The binder, a 92-residue helical minibinder, covers a mostly helical surface on a core-binding (CB) domain-containing protein from Nitrososphaerota. All structures and binding effects here are model predictions, and none is an experimental finding.

Target: MTSFLSKKKDNQSYEEKLATVPERTRQSKLYAIKVFEDFVCEKYNNRTVADIVEELQAIKKTQEQEAYDEALYGMLQDWINWNENRGLGNYTIRILFSNLRKYLFHIGIKTYEQDIKEILRFGKKTREERYPLSQDIYRQIVNGFAQSDNRHCF

Starting binder: MKIIKKITEADLKSYIDIVIDLLKQMSDFDDEDLEEIKNFMENSEDSDFRKKLIILLSELKEAEDSGDFEKEFIALSKILDFVMEKINLKKQ

The two are predicted to dock like this:
């Protein structure tokens, strides 16, 4: 019996949701889906995104939360590394990842900012600053650009 | 034979505005982040930086004219990565 209150959570319904956003925003989000599909096909022996969802749900039902988090964020780290290996830059990968998270949320895979910060690594670490930051005011001015991602990893 | 449209110094500010608008549409950068990127591109006096930026902006224009979003995204991303690398090196 199909629930009359449920909406499909698939690629077509996500694309329909995107019909109301600006064209380049829509194109950027659709491109992130294509990149993820290509990654899954290449890294997991011609599997599909649906196979990823099914596998993650099976782990969630039968194993500890830690096992689920390890599978999910391990896959996402592989996706980051795969994009780095094909020559994409750090900030490009961060844009794609932000759009990937929104798509994953739509198809039922939630990610959490704290887990991302603690588990995932984007790009190579920068060298530590050659001079210590001297004052909180100076730091706030210089680092006002940085949100959660670039200040702590460089 | 493929002809690459090049921008000039006179066009620079206009094309920087285009980059900022595209980043606003394609990314989650907030207005403060975008203003920092814009100011860095507009105000750098480094001749080598400006020459490279002009080349990358010309590549973005060519990609935009092609109608191929992947080419446009990659061209924009090269600009972003180039500029952010320079911003981060300056902070070090």
């Amino acid at each position: 019996m199909t629930s009359f209150l449920s909406k499909k959570k698939d690629n077509q319904s996500y694309e329909e949701k995107l019909a109301t956003v600006p064209e380049r925003t829509r194109q950027s989000k659709l491109y992130a889906i294509k990149v993820f599909e290509d990654f899954v096909c290449e890294k997991y022996n011609n599997r599909t995104v649906a196979d990823i969802v099914e596998e993650l749900q099976a782990i969630k039902k039968t194993q500890e939360q830690e096992a689920y988090d390890e599978a999910l964020y391990g896959m996402l780290q592989d996706w980051i590394n795969w994009n780095e290996n094909r020559g994409l830059g750090n900030y490009t990968i961060r844009i794609l990842f932000s759009n990937l998270r929104k798509y994953l949320f739509h198809i039922g895979i939630k990610t959490y900012e704290q887990d991302i910060k603690e588990i995932l690594r984007f790009g190579k670490k920068t060298r530590e600053e050659r001079y210590p930051l001297s004052q909180d005011i100076y730091r706030q001015i210089v680092n006002g650009f940085a949100q959660s991602d670039n200040r702590h990893c460089f | 034979m493929k002809i690459i449209k090049k921008i000039t110094e006179a066009d620079l500010k206009s094309y920087i505005d285009i980059v900022i608008d595209l980043l606003k549409q394609m990314s989650d950068f907030d207005d403060e982040d975008l203003e920092e990127i814009k100011n860095f591109m507009e105000n750098s006096e480094d001749s080598d930086f400006r020459k490279k930026l002009i080349i990358l902006l010309s590549e973005l224009k060519e990609a935009e004219d092609s109608g191929d979003f992947e080419k446009e995204f990659i061209a924009l991303s090269k600009i972003l990565d180039f500029v952010m690398e320079k911003i981060n090196l300056k902070k070090q």

Target residues are always marked as such; all others belong to the binder. The starting design, the first lead, meets the target through its first and fourth helices and a loop.

Round 1 puts glutamine in place of Leu22, arginine in place of Gln25 and arginine in place of Glu70. Carrying these, the binder is probably weaker than the current lead. Positions 22 and 25 still lie against target Arg24, but position 70 loses its hydrogen bond to target Tyr31 and brings positive charge near target Lys34. Repulsion may contribute.

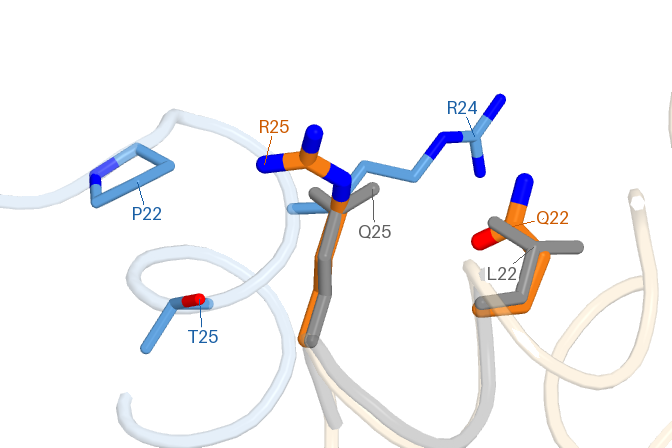
Arginine 25 and glutamine 22 by target Pro22, Arg24 and Thr25, with old side chains gray, new ones orange and target residues blue. The close-ups each come from a single predicted structure, whose polar contacts are dashed; the text counts only contacts that most of the models share.

Round 2 puts isoleucine in place of Lys52 and glutamate in place of Lys86. Once these are made, the binder is predicted to grip more tightly, and it becomes the current lead. Neither lysine had a lasting target contact, nor does Ile52, but Glu86 forms a salt bridge with target Arg127. The binder resettles, bringing Ile55 against target Ile141. The new charge pair is a plausible contributor.

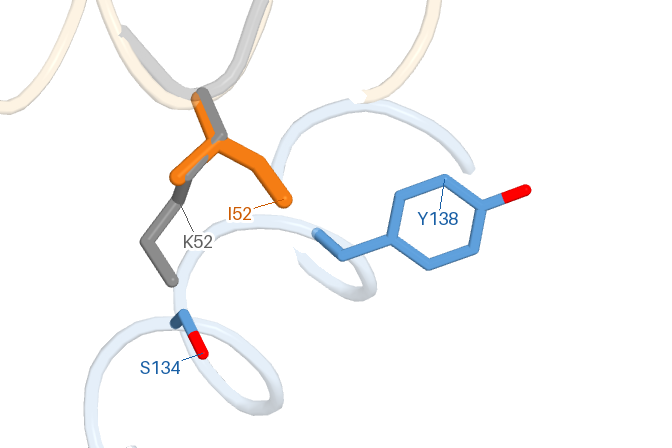
Isoleucine in place of Lys52 near target Ser134 and Tyr138, with the old binder overlaid on the new pose.

Round 3 tries aspartate in place of Met26 and tryptophan in place of both Phe69 and Met84. In predicted binding, this makes the binder far inferior to the current lead. No reliable placement emerges, so the new contacts are unknown. Met26 lay against target Arg24 and Ser28, Phe69 against target Gln27, Ser28 and Tyr31, and Met84 against target Tyr91. Added charge or bulk may disrupt these fits.

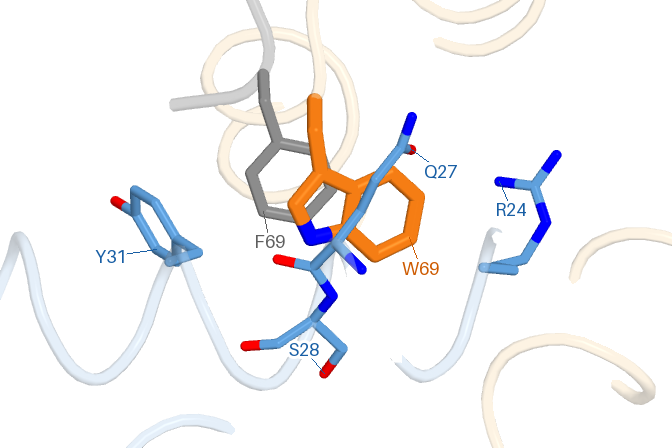
Tryptophan in place of Phe69, with target Arg24, Gln27, Ser28 and Tyr31.

Round 4 brings valine in place of Glu70, lysine in place of Glu72 and tryptophan in place of Leu89. With these, the binder is probably much weaker than the current lead. Valine cannot hydrogen-bond to target Tyr31, and Lys72 turns a salt bridge with target Arg24 into a meeting of positive charges. Trp89 reaches target Arg130, apparently without compensating.

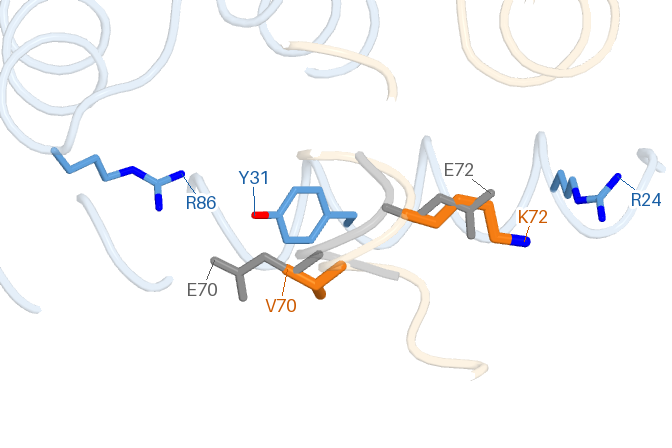
Valine 70 and lysine 72, with target Arg24, Tyr31 and Arg86.

Round 5 puts isoleucine in place of Met26, glutamate in place of Asp48 and leucine in place of Ile74. The binder is expected to hold the target more tightly, and it becomes the current lead. Ile26 still rests against target Arg24 and Ser28, though without the backbone hydrogen bond to the latter. Position 48 loses a faint contact, Leu74 remains peripheral, and Ile55 leaves target Ile141. The contacts do not explain the gain.

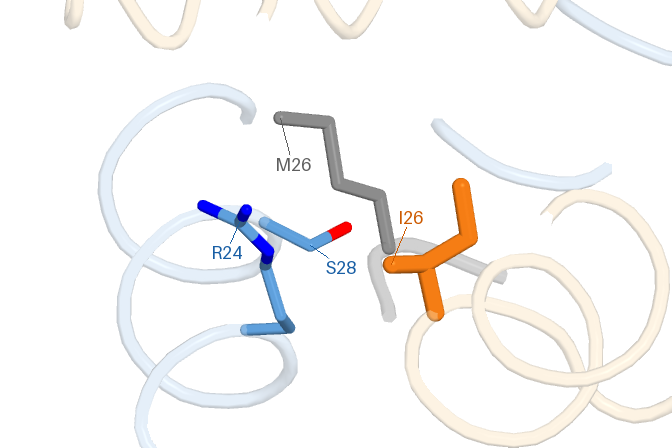
Isoleucine in place of Met26, with target Arg24 and Ser28.

Round 6 tries methionine in place of Phe73 and leucine in place of Met84. For binding, the pair presumably leaves the design far inferior to the current lead. Phe73 spanned target Tyr31, Thr92, Ile95 and Leu96, whereas methionine reaches only the tyrosine. Leu84 still meets target Tyr91, but Asp81 loses hydrogen bonds to the target backbone. Losing the broad ring from this largely hydrophobic patch seems the likelier cause.

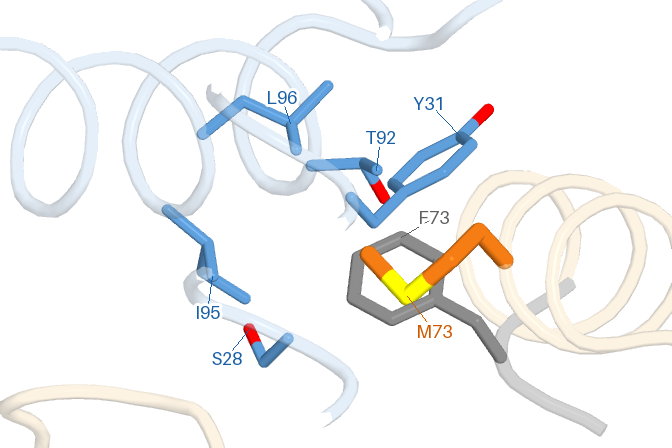
Methionine in place of Phe73, with target Ser28, Tyr31, Thr92, Ile95 and Leu96.

Round 7 introduces aspartate in place of Glu70, tyrosine in place of Glu72 and glutamine in place of Leu74. Carrying them, the binder is probably much weaker than the current lead. Asp70 gains a hydrogen bond to target Tyr31, and Gln74 stays marginal. Tyr72 lies against target Arg24 but cannot keep the salt bridge. Glu64 forms one instead as the binder moves, apparently an inadequate replacement.

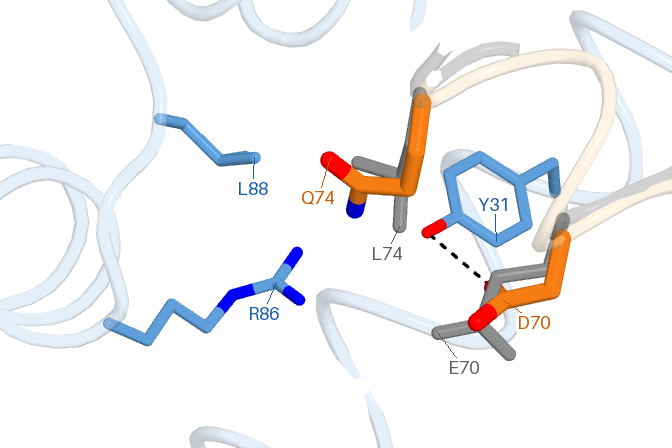
Aspartate 70 and glutamine 74 near target Tyr31, Arg86 and Leu88, with the old binder overlaid on the new pose.

Round 8 puts glutamate in place of Ser27, glutamine in place of Glu70 and glycine in place of Met84. The predicted grip becomes far looser than the current lead's. Glu27 gains a hydrogen bond to target Ser98 while Asp28 loses its own, and Gln70 still touches target Tyr31. Gly84, lacking a side chain, only grazes target Tyr91, and leaving that ring less covered may be costly.

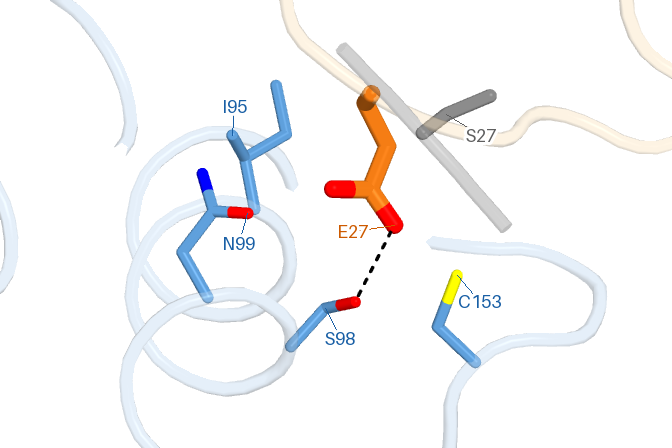
Glutamate in place of Ser27, with target Ile95, Ser98, Asn99 and Cys153.

Round 9 tries methionine in place of Leu22, histidine in place of Ile26 and tyrosine in place of Phe69. In modelled binding, the result is far inferior to the current lead. Positions 22 and 26 leave target Arg24 for target Ile95, with His26 also hydrogen-bonding to the backbone of target Arg94. Tyr69 loses target Ser28. The first helix seems to have slid away from its seat.

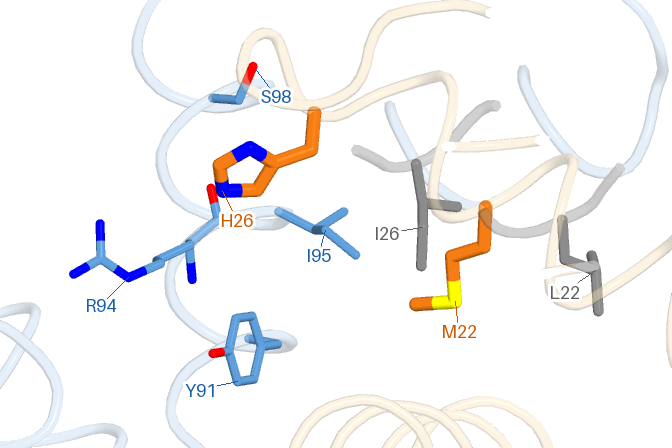
Histidine 26 and methionine 22 near target Tyr91, Arg94, Ile95 and Ser98, with the old binder overlaid on the new pose.

Round 10 brings histidine in place of Phe69 and phenylalanine in place of Leu80. So changed, the binder is probably much weaker than the current lead. The smaller, more polar His69 keeps target Gln27 but loses target Ser28 and Tyr31. Phe80 reaches beyond target Tyr91 to target Ile95, while Ile26 leaves target Arg24. Reduced coverage at position 69 is one likely cost.

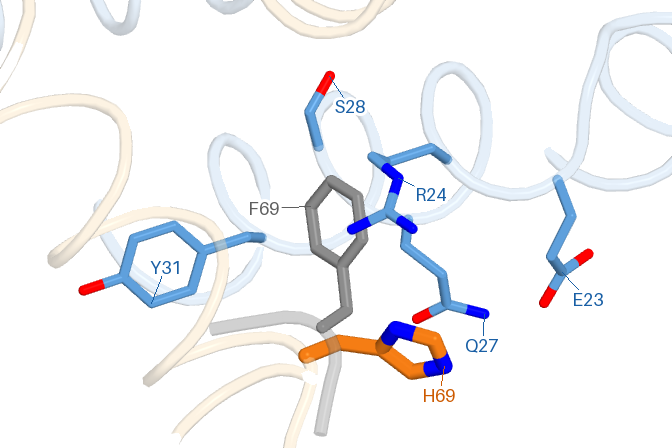
Histidine in place of Phe69, with target Glu23, Arg24, Gln27, Ser28 and Tyr31.

Round 11 puts valine in place of Ile4, glycine in place of Ser77 and aspartate in place of Glu85. Once these are made, the binder is predicted to grip more tightly, and it becomes the current lead. Position 4 stays off the interface. Ser77 rested against target Thr92, and Gly77 hydrogen-bonds to it through the backbone. Asp85 trades a slight touch on target Arg127 for a salt bridge with target Arg130, and Asp81 gains a bond to the backbone of target Asn90. A closer approach and charge pairing could both help.

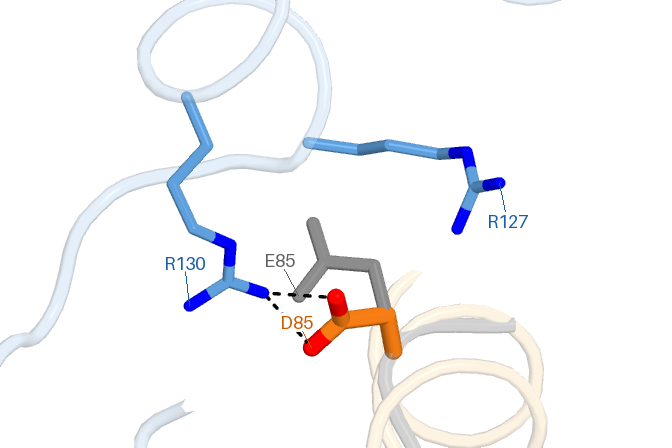
Aspartate in place of Glu85 near target Arg127 and Arg130, with the old binder overlaid on the new pose.

Round 12 tries lysine in place of Asp28, tyrosine in place of Ile52 and histidine in place of Phe69. These presumably make the binder inferior to the current lead in affinity. Lys28 keeps the hydrogen bond to target Ser98 but faces target Lys102 with repulsion where there was a salt bridge. His69 again retains only target Gln27. Tyr52 finds target Pro132 and Leu133, apparently too little to offset this.

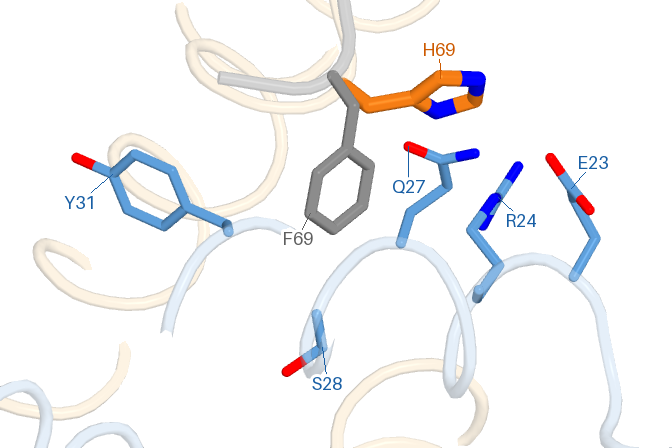
Histidine 69 alongside target Glu23, Arg24, Gln27, Ser28 and Tyr31.

Round 13 introduces glutamate in place of Gln25 and phenylalanine in place of both Gly77 and Leu80. Carrying these, the binder is probably much weaker than the current lead. Glu25 gains a salt bridge with target Arg24, and Phe80 again reaches target Ile95. Phe77 lands on target Tyr31, Thr92 and Leu96, while Phe73 loses target Thr92 and Phe69 loses target Arg24 and Ser28. The added rings may crowd the existing ones.

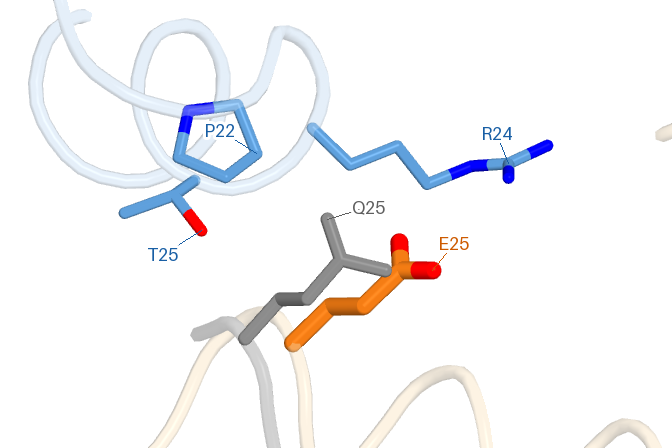
Glutamate in place of Gln25, with target Pro22, Arg24 and Thr25.

Round 14 puts glycine in place of Ser27, arginine in place of Glu48 and glutamate in place of Asp81. The binder is expected to hold far more loosely than the current lead. Gly27 gives up target Ile95, and position 48 stays clear of the target. The longer Glu81 loses hydrogen bonds to the backbone of target Gly89 and the side chain of target Thr92, suggesting that aspartate's reach fits better. Leu22 and Gln25 also leave target Arg24.

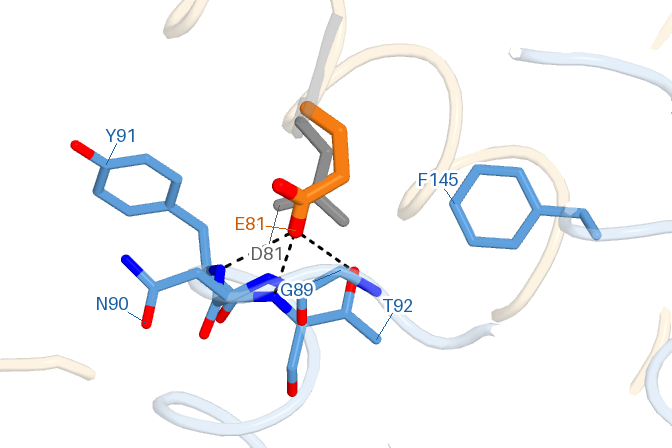
Glutamate in place of Asp81, with target Gly89, Asn90, Tyr91, Thr92 and Phe145.

Round 15 tries lysine in place of Gln25, glutamine in place of Glu59 and arginine in place of Lys78. In predicted binding, this is on par with the current lead, which stays. Lys25 preserves the contacts with target Arg24 and Thr25, so positive charge here appears tolerable. Gln59 drops a faint contact with target Val142, and position 78 goes from brushing target Thr92 to resting on target Leu133.

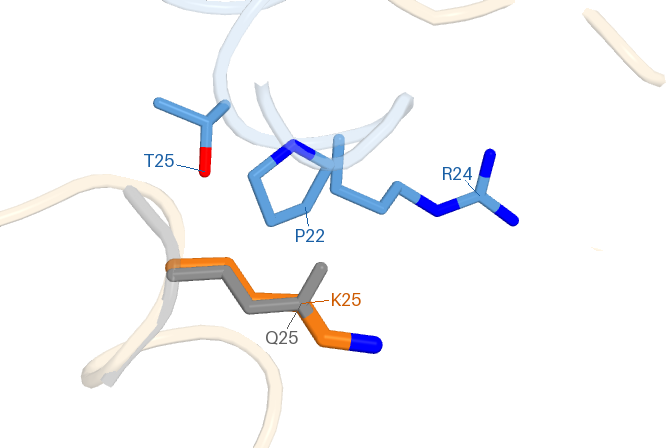
Lysine in place of Gln25, with target Pro22, Arg24 and Thr25.

Round 16 brings phenylalanine in place of Glu72, valine in place of Leu80 and serine in place of Met84. With them, the binder is probably weaker than the current lead. Phe72 touches target Arg24 without a salt bridge, and Leu22 and Phe69 lose that arginine. Val80 and Ser84 still meet target Tyr91, though smaller side chains presumably cover it less well.

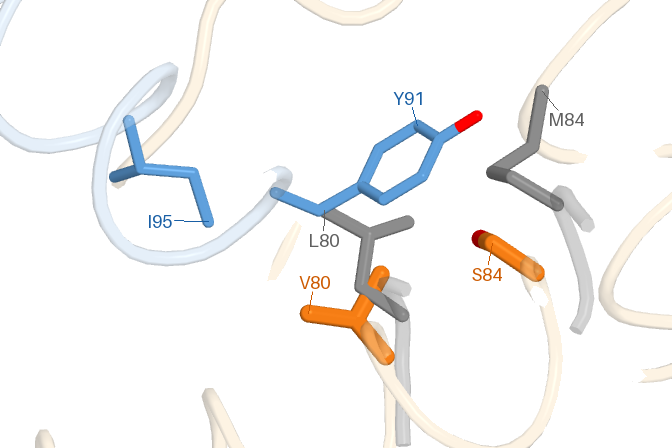
Valine 80 and serine 84, with target Tyr91 and Ile95.

Round 17 puts glutamine in place of Glu59, arginine in place of Lys78 and tyrosine in place of Leu80. The modelled grip is about as tight as that of the current lead, which is kept. Positions 59 and 78 contribute little contact. Tyr80 spans target Tyr91 and Ile95, while Ile26 and Phe69 lose target Arg24. A ring can apparently fit here, so bulk at position 80 alone is an unlikely explanation for rounds 10 and 13.

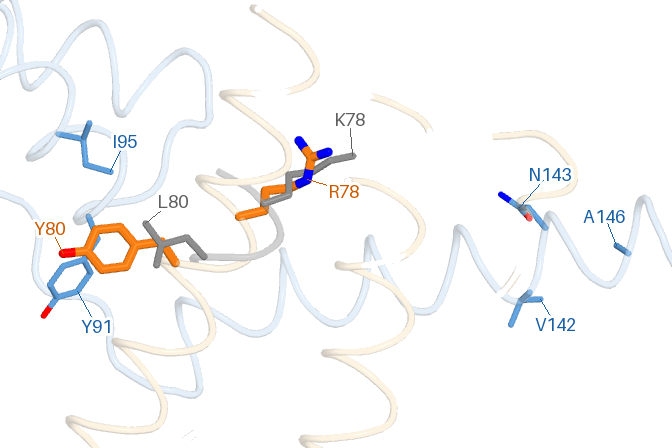
Arginine 78 and tyrosine 80, with target Tyr91, Ile95, Val142, Asn143 and Ala146.

Round 18 tries asparagine in place of Ser44, glutamine in place of Glu59 and arginine in place of Lys78. These presumably leave binding on par with the current lead, which stays. Loop position 44 is off the interface before and after, Gln59 again loses target Val142, and Arg78 merely brushes target Thr92, as lysine did.

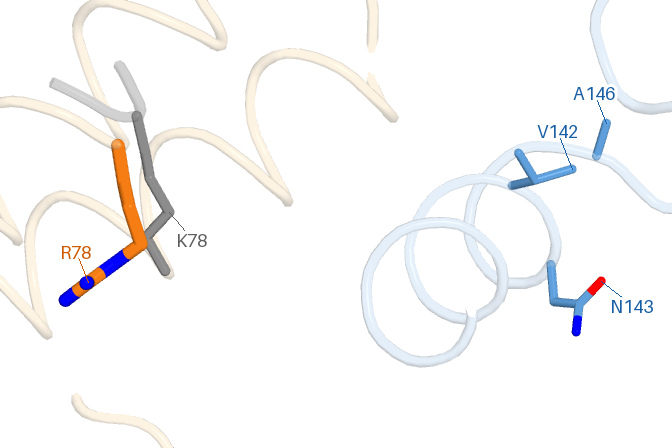
Arginine in place of Lys78, with target Val142, Asn143 and Ala146.

The best design is the lead from round 11, which also carries the mutations of rounds 2 and 5. It has a confidently modelled interface and is predicted to bind far better than the start.

Final binder: MKIVKKITEADLKSYIDIVIDLLKQISDFDDEDLEEIKNFMENSEDSEFRKILIILLSELKEAEDSGDFEKEFLALGKILDFVMDEINLKKQ

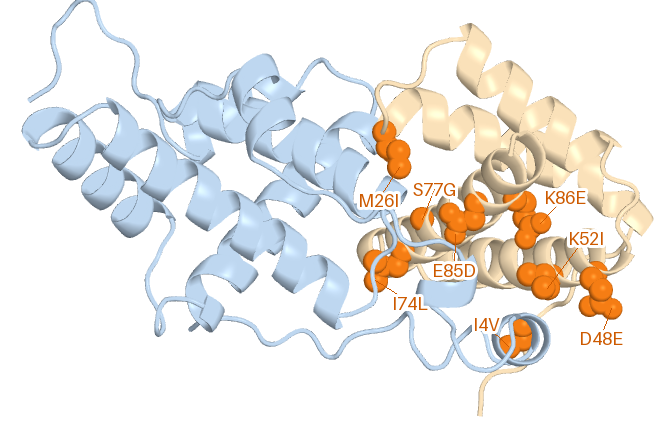
The final complex, with the target pale blue, the binder pale orange and side chains that differ from the start as orange spheres.

Since mutations came in groups, preferences at single positions remain inferences. The predictions favor a hydrophobic center: Phe73 across target Tyr31, Thr92, Ile95 and Leu96, and Phe69 along the target helix from Arg24 to Tyr31. They favor nonpolar Leu22 and Ile26 against target Arg24, and substantial side chains at 80 and 84 over target Tyr91, with tyrosine tolerated at 80. Beside target Thr92, they favor a tiny residue at 77 and a short aspartate at 81 that bonds to the backbone from target Gly89 to Thr92.

Around this center, the predictions favor acids facing the target's positive charges: Asp28 for target Lys102, Glu72 for target Arg24 and Asp85 for target Arg130. They disfavor positive charge at 28, 70 and 72, replacing either central phenylalanine, bulk at 77, lengthening Asp81 and stripping position 84 of its side chain.